# Designing an antibody against a YozE SAM-like domain

The target is a YozE SAM-like domain-containing protein from Sphingomonadales, possibly one domain of it. The site combines helices and loops bearing charged, polar and hydrophobic side chains.

Target sequence: MPDTNDPESYLRKREPFGRWLIAQRDRGDWVDDLANAARGDRTFPKDGDPEAVRAHLRAQQADGDVFQAVDDAETDWLSY

Starting antibody Fv: VH: QITLKESGPTLVKPTQTLTLTCTFSGFSLSLLGGMISWIRQPPGKALEWLASIHWNDQKFYNPSLKSRLTVTKDTSKNQVVLTMTNMDPVDTATYYCAREWQWGFDYWGQGTLVTVSS VL: DIQMTQSPSSLSTSVGDRVTITCRASQDISDYLAWYQQKPGKAPKLLIYDATSLASGVASRFSGSGSGTDFTFTISSLQPEDVATYFCQQGRSLSVTFGQGTKLEIK

The two are predicted to dock like this:
């Protein structure tokens, strides 16, 4: 859903979620840790959508807290 | 400062098993630490990837050598160990360990030459 | 496995010249390509990752381009310290592969 406070938000072509995520840094929240982990993982789905990332993390038996970081990241990715 | 160093025997006889240890510092092989890979280079020849190990203990092996390779880690010691069985003179090479980060190998050890000879 | 073929296998040129080395993948690897420099007796040094991104501390005369199967590495103005062997590497598949290398010399 476009951000109503930024009328141009729905015009931006979103890069794949995986590529957006691995570029995240210096946020000050746990998405930084997720992004760092992704940058260190050759098998991370760099061109994947949020569900591809979740499936990847499930296959790796990631801790449940990691999925909250994905939720937070997806919210920001959809809004930027 | 990120560093990696290979250690192990420099001379091995044919049919013996090679065991090499990569000791690293400046990062940990944890959620934020990524992957360590073993790569070899015969004298004057191309690099050949051997194996990789992820912090979550996933392991990846060069398919042509998979039956001869085992990679393990001890995260408490910042060590990764490669074992390669049934060594042959064609396996003479410099063996490197390297950190894999952002789909490239950004830090390499100095390498150790392993000679396989009678 | 994804095979990486470099061209040329060796190259001799003059200081100040533009150097171009190509790498071809046997199948689509998107932008999962890196370039390395290796001097005699030393470990490889990462120059380019993601096909086009310059690694930290690497001189701006080095660049990379391409995606898919055809990739180019360029030195805009050759310096004496650039004498080395250069390798490409794909990271798309679970098994990593390297090009056979290009030995660069000065005339």
């Amino acid at each position: 859903m476009p951000d109503t406070n930024d009328p141009e938000s729905y015009l931006r072509k979103r890069e794949p979620f995986g590529r957006w995520l691995i570029a995240q840094r210096d946020r000050g929240d746990w998405v930084d840790d997720l992004a760092n982990a992704a940058r260190g993982d050759r098998t991370f789905p760099k061109d994947g959508d949020p569900e591809a990332v979740r499936a990847h993390l499930r296959a790796q038996q990631a801790d449940g807290d990691v999925f909250q970081a994905v939720d937070d990241a997806e919210t920001d990715w959809l809004s930027y | 400062q990120i560093t990696l160093k290979e250690s192990g025997p420099t001379l091995v006889k044919p049919t013996q098993t090679l065991t090499l240890t990569c000791t690293f510092s400046g990062f940990s092989l944890s959620l934020l630490g990524g992957m360590i890979s073993w790569i070899r280079q015969p004298p004057g020849k191309a690099l050949e990837w051997l194996a990789s190990i992820h912090w979550n203990d996933q392991k990846f092996y060069n398919p042509s050598l998979k039956s001869r390779l085992t990679v393990t880690k001890d995260t408490s010691k910042n060590q990764v160990v490669l074992t390669m069985t049934n060594m042959d003179p064609v396996d003479t090479a410099t063996y490197y360990c390297a950190r894999e980060w952002q789909w490239g190998f950004d830090y390499w050890g100095q390498g150790t030459l392993v000679t396989v000879s009678s | 496995d994804i095979q990486m073929t470099q061209s040329p296998s060796s190259l001799s040129t003059s200081v100040g010249d533009r150097v171009t080395i190509t790498c071809r993948a046997s199948q689509d690897i998107s932008d999962y390509l890196a370039w390395y420099q290796q001097k005699p007796g030393k470990a490889p040094k990462l120059l380019i990752y993601d096909a086009t991104s310059l690694a930290s501390g690497v001189a701006s005369r080095f660049s990379g381009s391409g995606s898919g199967t055809d990739f180019t590495f360029t030195i805009s103005s050759l310096q004496p310290e650039d004498v080395a062997t250069y390798f490409c590497q794909q990271g798309r598949s679970l098994s990593v592969t390297f090009g056979q290398g290009t030995k660069l010399e000065i005339k």

Binder residues are marked HC (heavy chain) or LC (light chain), and unmarked residues belong to the target. Numbering runs sequentially along each chain. Every structure and binding outcome here comes from computation rather than measurement.

## Candidate 1

Problem: Briefly, what does HC H54L do to binding?

Solution: It improves predicted binding and becomes the template, the design on which further changes are made. Both histidine and leucine at this CDR-H2 position rest against target Asp41, so leucine may simply fit the space better.

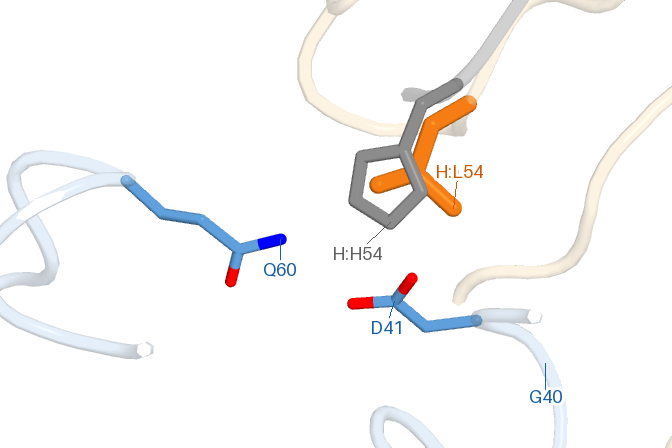
HC H54L, with the old side chain gray, the new one orange, and target Gly40, Asp41 and Gln60 blue. The close-ups each come from a single predicted structure, whose polar contacts are dashed; the discussion ignores those that don't recur across predictions.

## Candidate 2

Problem: Should I worry that HC L54F might wreck binding?

Solution: Binding is predicted to worsen, so leucine stays. Phenylalanine still meets Asp41, but HC Leu32 leaves Asp33, and HC Met35 loses its backbone hydrogen bond to Gly40. The larger ring may displace neighbouring CDR-H1.

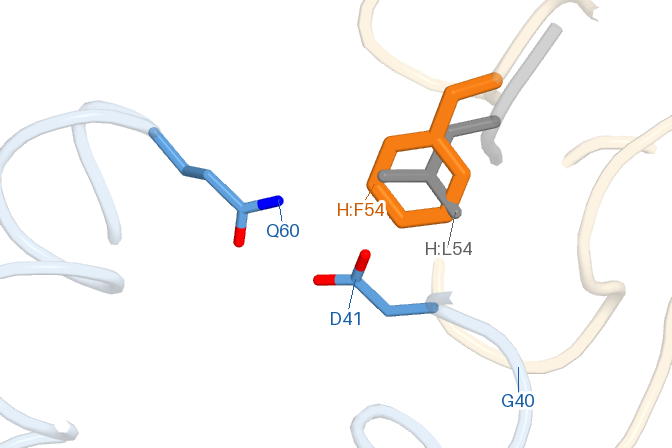
HC L54F beside target Gly40, Asp41 and Gln60.

## Candidate 3

Problem: With HC W103E, would the complex be more or less stable?

Solution: Far less stable, by prediction. This CDR-H3 tryptophan lies against Ile22, Arg42, Phe44 and Lys46 and hydrogen-bonds to the Arg42 backbone. The glutamate variant cannot be placed reliably, plausibly because a small, charged group cannot replace that broad ring.

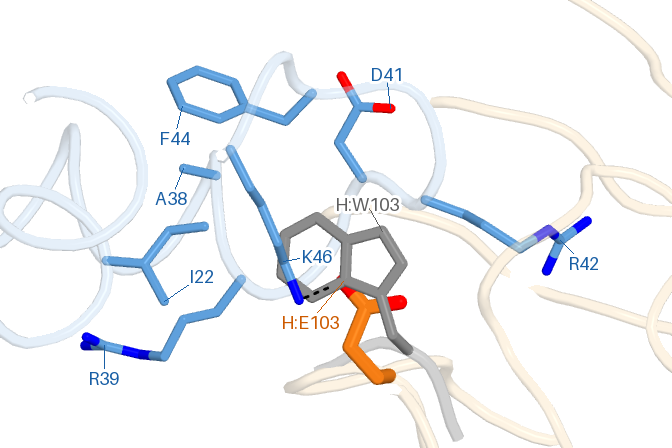
HC W103E among target residues including Ile22, Arg42, Phe44 and Lys46.

## Candidate 4

Problem: In short, how does LC L94W affect binding?

Solution: Little effect is predicted, and the template stays. The CDR-L3 backbone keeps its hydrogen bond to Arg42, while leucine's contact with Thr43 disappears. Elsewhere, hydrogen bonds to Gly40 and Asp47 go and one to Asn36 forms, perhaps compensating.

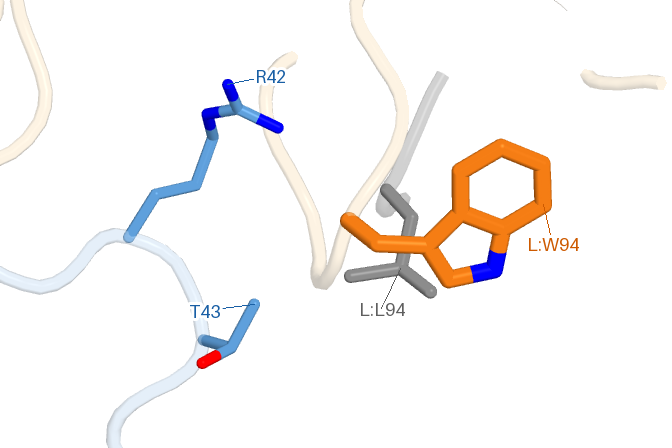
LC L94W beside target Arg42 and Thr43.

## Candidate 5

Problem: Is there reason to fear that LC G91Y harms binding?

Solution: Yes, predicted binding falls sharply. This CDR-L3 glycine only grazes Arg42, and tyrosine merely brushes Arg42 and Lys46. HC Trp103 gains contacts with Asp41 while LC Leu94 leaves Thr43, suggesting that the added bulk shifts its neighbours.

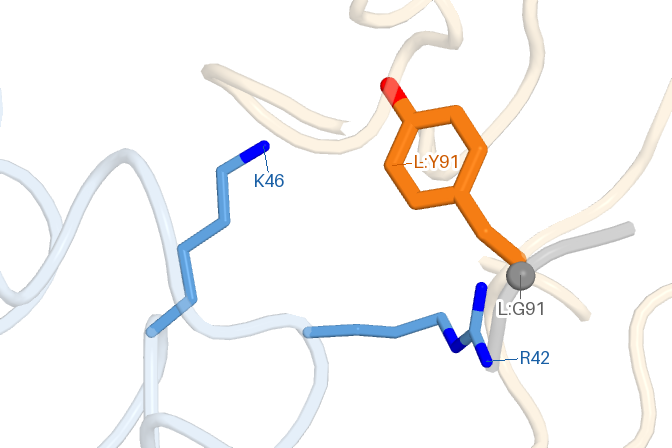
LC G91Y beside target Arg42 and Lys46.

## Candidate 6

Problem: Would HC L54D make the complex more or less stable?

Solution: The modelled complex is far less stable. Aspartate gives up leucine's packing against Asp41 and finds no lasting partner, probably because the two acids repel. Hydrogen bonds to Gly40 and Asp47 also vanish elsewhere.

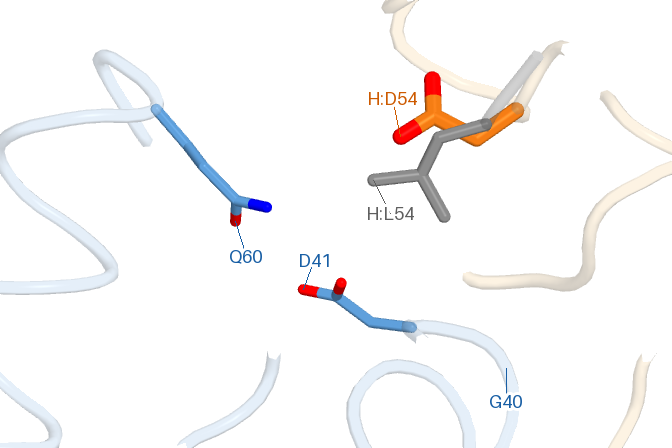
HC L54D beside target Gly40, Asp41 and Gln60.

## Candidate 7

Problem: Briefly, what does HC E100W mean for binding?

Solution: It greatly impairs predicted binding. This CDR-H3 glutamate forms a salt bridge with Arg42. Tryptophan still touches the arginine but cannot balance its charge, and HC Ser52 loses its hydrogen bond there too. Arg42 appears to need an acidic partner.

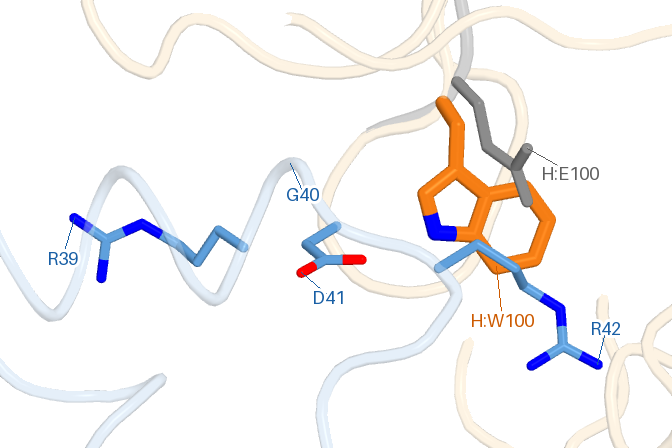
HC E100W beside target Arg39, Gly40, Asp41 and Arg42.

## Candidate 8

Problem: I'm worried HC Q102H might wreck binding. Should I be?

Solution: No, it is predicted to enhance binding and joins the template. Histidine keeps glutamine's packing and backbone hydrogen bond with Arg39 and also reaches Ile22. Elsewhere, HC Leu32 gains Val66 while some other contacts lapse, so the benefit may extend beyond this CDR-H3 side chain.

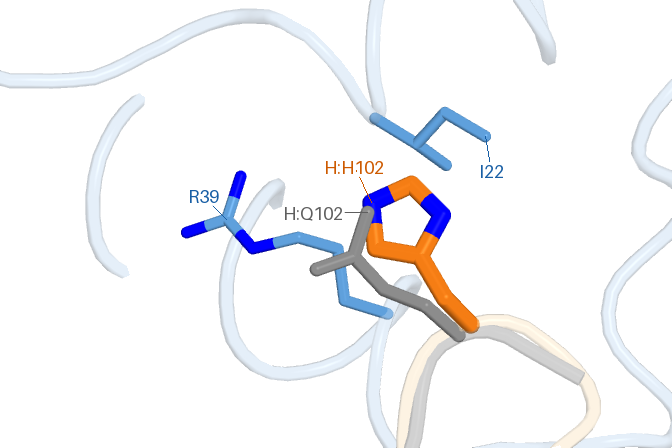
HC Q102H beside target Ile22 and Arg39.

## Candidate 9

Problem: If HC S52Q/Q58H and LC Y32E went in, would stability rise or fall?

Solution: Predicted stability falls steeply. In the template, HC Ser52 hydrogen-bonds to Arg42, HC Gln58 skims Gln60, and LC Tyr32 leans on Lys46 while hydrogen-bonding to Asp47. The variant has no dependable modelled arrangement, and no single change can be blamed.

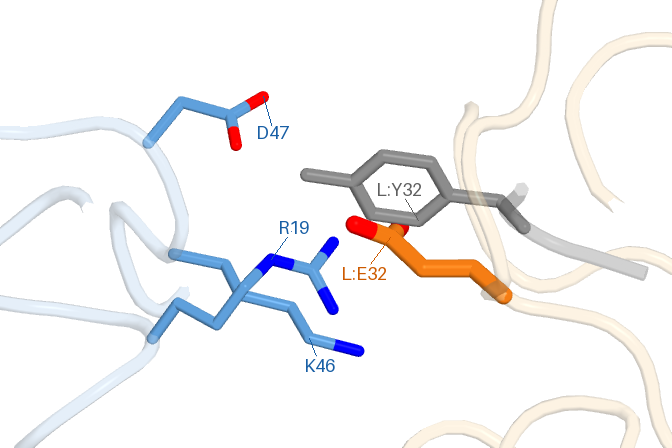
LC Y32E beside target Arg19, Lys46 and Asp47.

## Candidate 10

Problem: In brief, does HC I36V alter binding?

Solution: No real effect is predicted, so isoleucine stays. Neither side chain at this CDR-H1 position holds a target contact, which may explain why trimming it matters little.

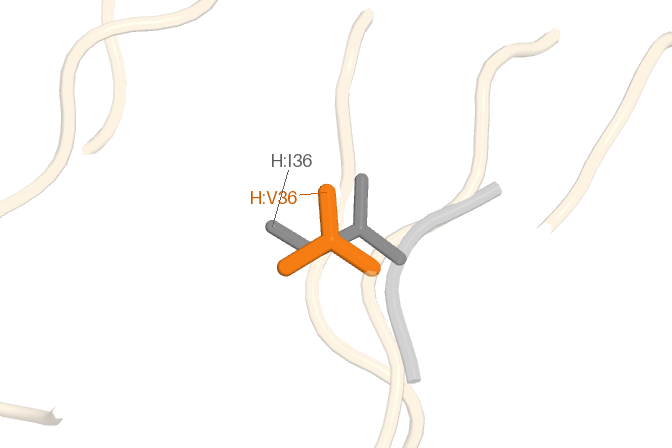
HC I36V, with no target residue near enough to draw.

## Candidate 11

Problem: Should HC Q58E make me nervous about binding?

Solution: No, it seems to leave predicted binding alone, and the template stands. Glutamine and glutamate both only brush Gln60, so this edge of CDR-H2 apparently tolerates a charge.

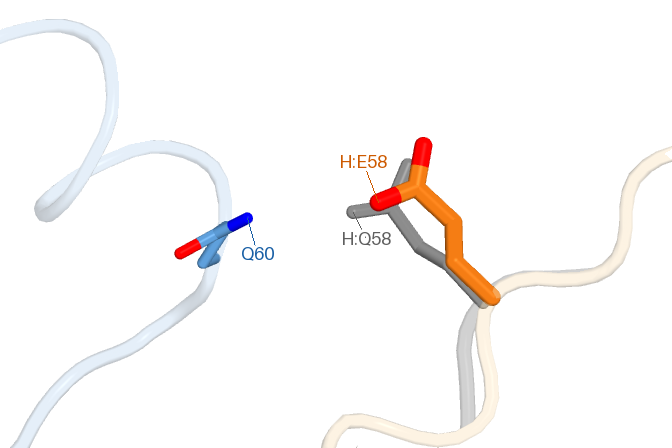
HC Q58E beside target Gln60.

## Candidate 12

Problem: Is the complex more or less stable with HC M35D?

Solution: Much less stable, as computed. This CDR-H1 methionine lies against Arg42 and shares a backbone hydrogen bond with Gly40. Aspartate hardly reaches either, and HC Leu54 loses Asp41. A short acid seems a poor substitute for a long nonpolar chain.

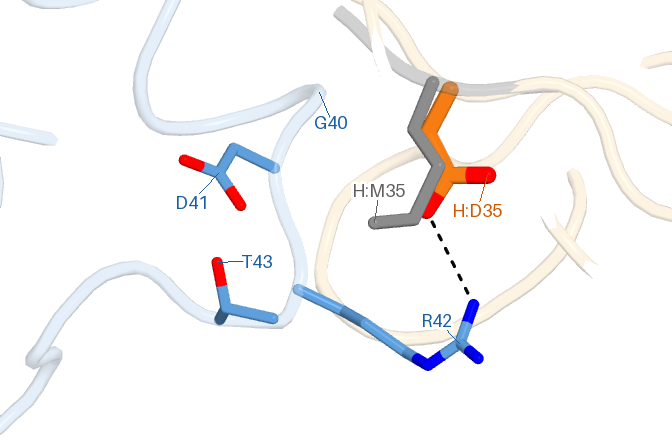
HC M35D beside target Gly40, Asp41, Arg42 and Thr43.

## Candidate 13

Problem: Briefly, what does HC L31T/I36V/E100D do to binding?

Solution: It improves predicted binding, and all three changes enter the template. HC Thr31 drops leucine's faint touch on Asp63, and HC Val36 remains out of contact. The shorter HC Asp100 loses Gly40 but keeps the Arg42 salt bridge. These contacts do not explain the gain, and no change earns the credit alone.

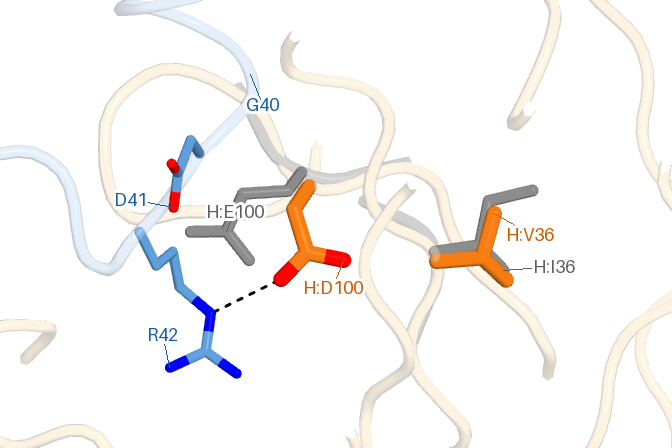
HC I36V/E100D with target Gly40, Asp41 and Arg42.

## Candidate 14

Problem: Should I worry about combining HC M35E/W103L with LC Y32W?

Solution: Yes, binding is predicted to worsen greatly. The changes replace the methionine against Asp41 and Arg42, the tryptophan spanning Ile22, Arg42, Phe44 and Lys46, and the tyrosine bonded to Asp47. No trustworthy arrangement emerges. Losing HC Trp103 may contribute, as candidate 3 suggests, but its share is not isolated.

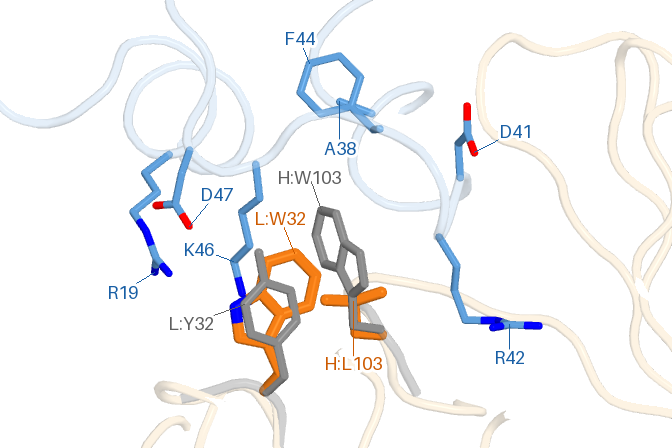
HC W103L and LC Y32W laid onto the template's pose, near target residues including Arg42, Phe44, Lys46 and Asp47.

## Candidate 15

Problem: Would HC F105Y leave the complex more or less stable?

Solution: About equally stable in the prediction, so phenylalanine stays. Either CDR-H3 ring only skims Arg42. HC Gly33 gains a backbone hydrogen bond to Asp41 while HC Asp100 loses packing against Arg42, possibly an even trade.

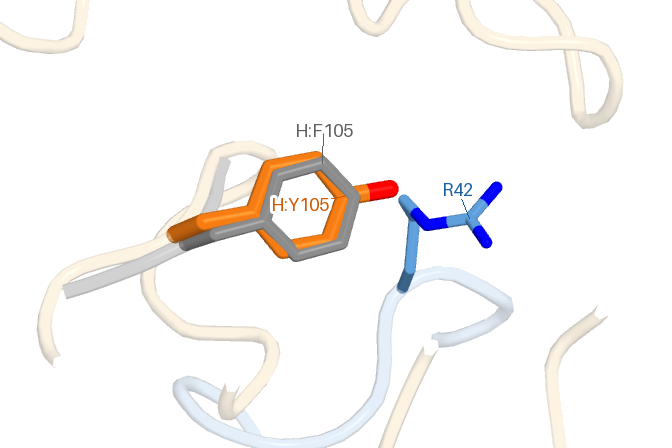
HC F105Y beside target Arg42.

## Candidate 16

Problem: In short, how does HC M35E alone affect binding?

Solution: It impairs predicted binding. Glutamate keeps methionine's packing against Arg42 and adds a salt bridge and a hydrogen bond to that residue's backbone. However, its charge sits close to Asp41, which also loses contact with HC Leu54. Repulsion and lost packing probably outweigh the new bonds.

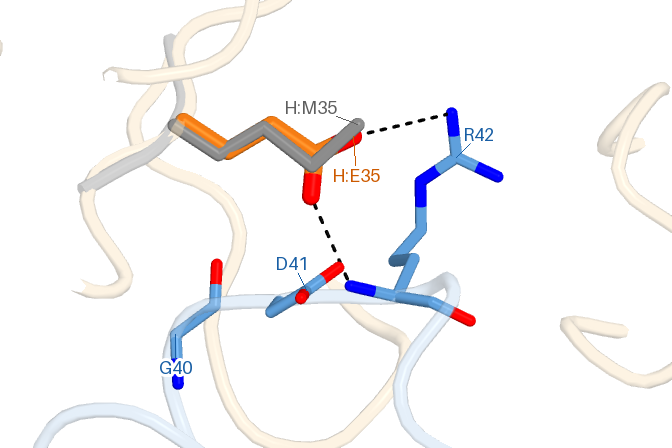
HC M35E beside target Gly40, Asp41 and Arg42.

## Candidate 17

Problem: Need I fear for binding with HC M35Y/W55N/F105E?

Solution: Yes, a large loss is predicted. HC Tyr35 keeps Asp41 but loses Arg42, HC Asn55 gives up tryptophan's packing against Gln60 and Ala62, and HC Glu105 loses a faint touch on Arg42. Thinner packing is a likely cause, though the three effects cannot be separated.

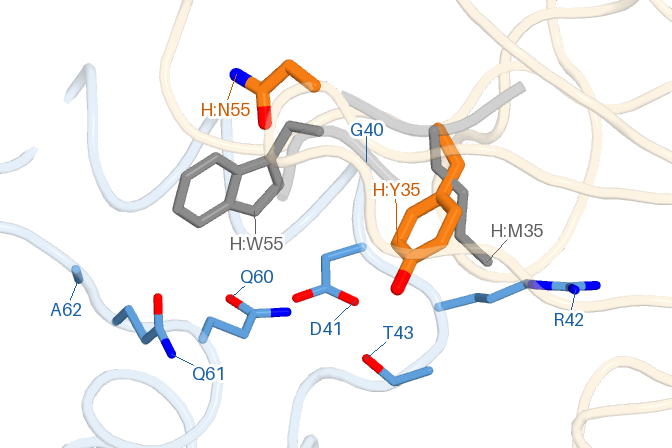
HC M35Y/W55N near target residues including Asp41, Arg42, Gln60 and Ala62.

## Candidate 18

Problem: If HC H102Q went in, would the complex be more or less stable?

Solution: It is expected to be about equally stable, so histidine stays. Glutamine loses Ile22 but retains the packing and backbone hydrogen bond with Arg39. Histidine's advantage in candidate 8 therefore seems to depend on the surrounding sequence.

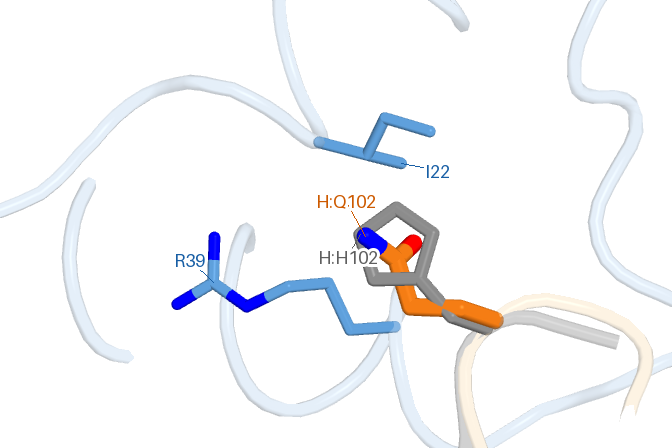
HC H102Q beside target Ile22 and Arg39.

## What the predictions favor

The best design is candidate 13, carrying HC L31T/I36V/H54L/E100D/Q102H with an unchanged LC. Its predicted binding is far better than the starting antibody's, and its interface is modelled with confidence.

Final sequences: VH: QITLKESGPTLVKPTQTLTLTCTFSGFSLSTLGGMVSWIRQPPGKALEWLASILWNDQKFYNPSLKSRLTVTKDTSKNQVVLTMTNMDPVDTATYYCARDWHWGFDYWGQGTLVTVSS VL: DIQMTQSPSSLSTSVGDRVTITCRASQDISDYLAWYQQKPGKAPKLLIYDATSLASGVASRFSGSGSGTDFTFTISSLQPEDVATYFCQQGRSLSVTFGQGTKLEIK

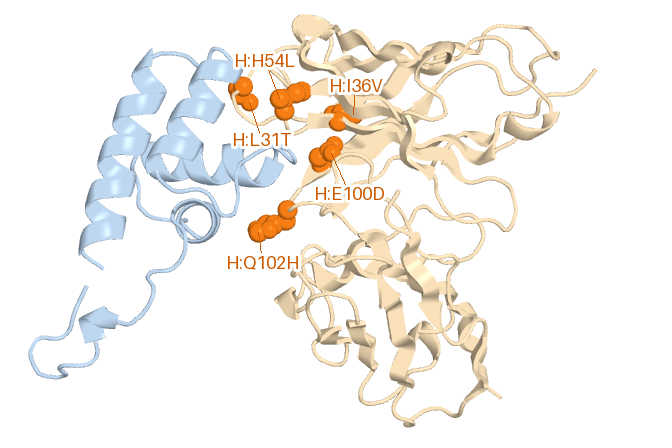
The final complex, with the target pale blue, the binder pale orange, and side chains that differ from the start as orange spheres.

The predictions favor a binder that surrounds target Arg42. That means an acid at HC position 100 for the salt bridge, tryptophan at HC 103 for broad packing, and methionine at HC 35. Beside Asp41, leucine at HC 54 does better than histidine, phenylalanine or aspartate. HC 102 holds Arg39 with either histidine or glutamine.

Around this centre, HC Trp55 covers Gln60 and Ala62, LC Tyr32 meets Lys46 and Asp47, and LC Asp31 and LC Asp50 form salt bridges with Lys46, though none is tested alone.

The changes to avoid are acids at HC 35 or HC 54 near Asp41, a bulky ring replacing LC Gly91, and removal of HC Trp103 or the acid at HC 100. A new salt bridge need not improve predicted binding when it also brings like charges together.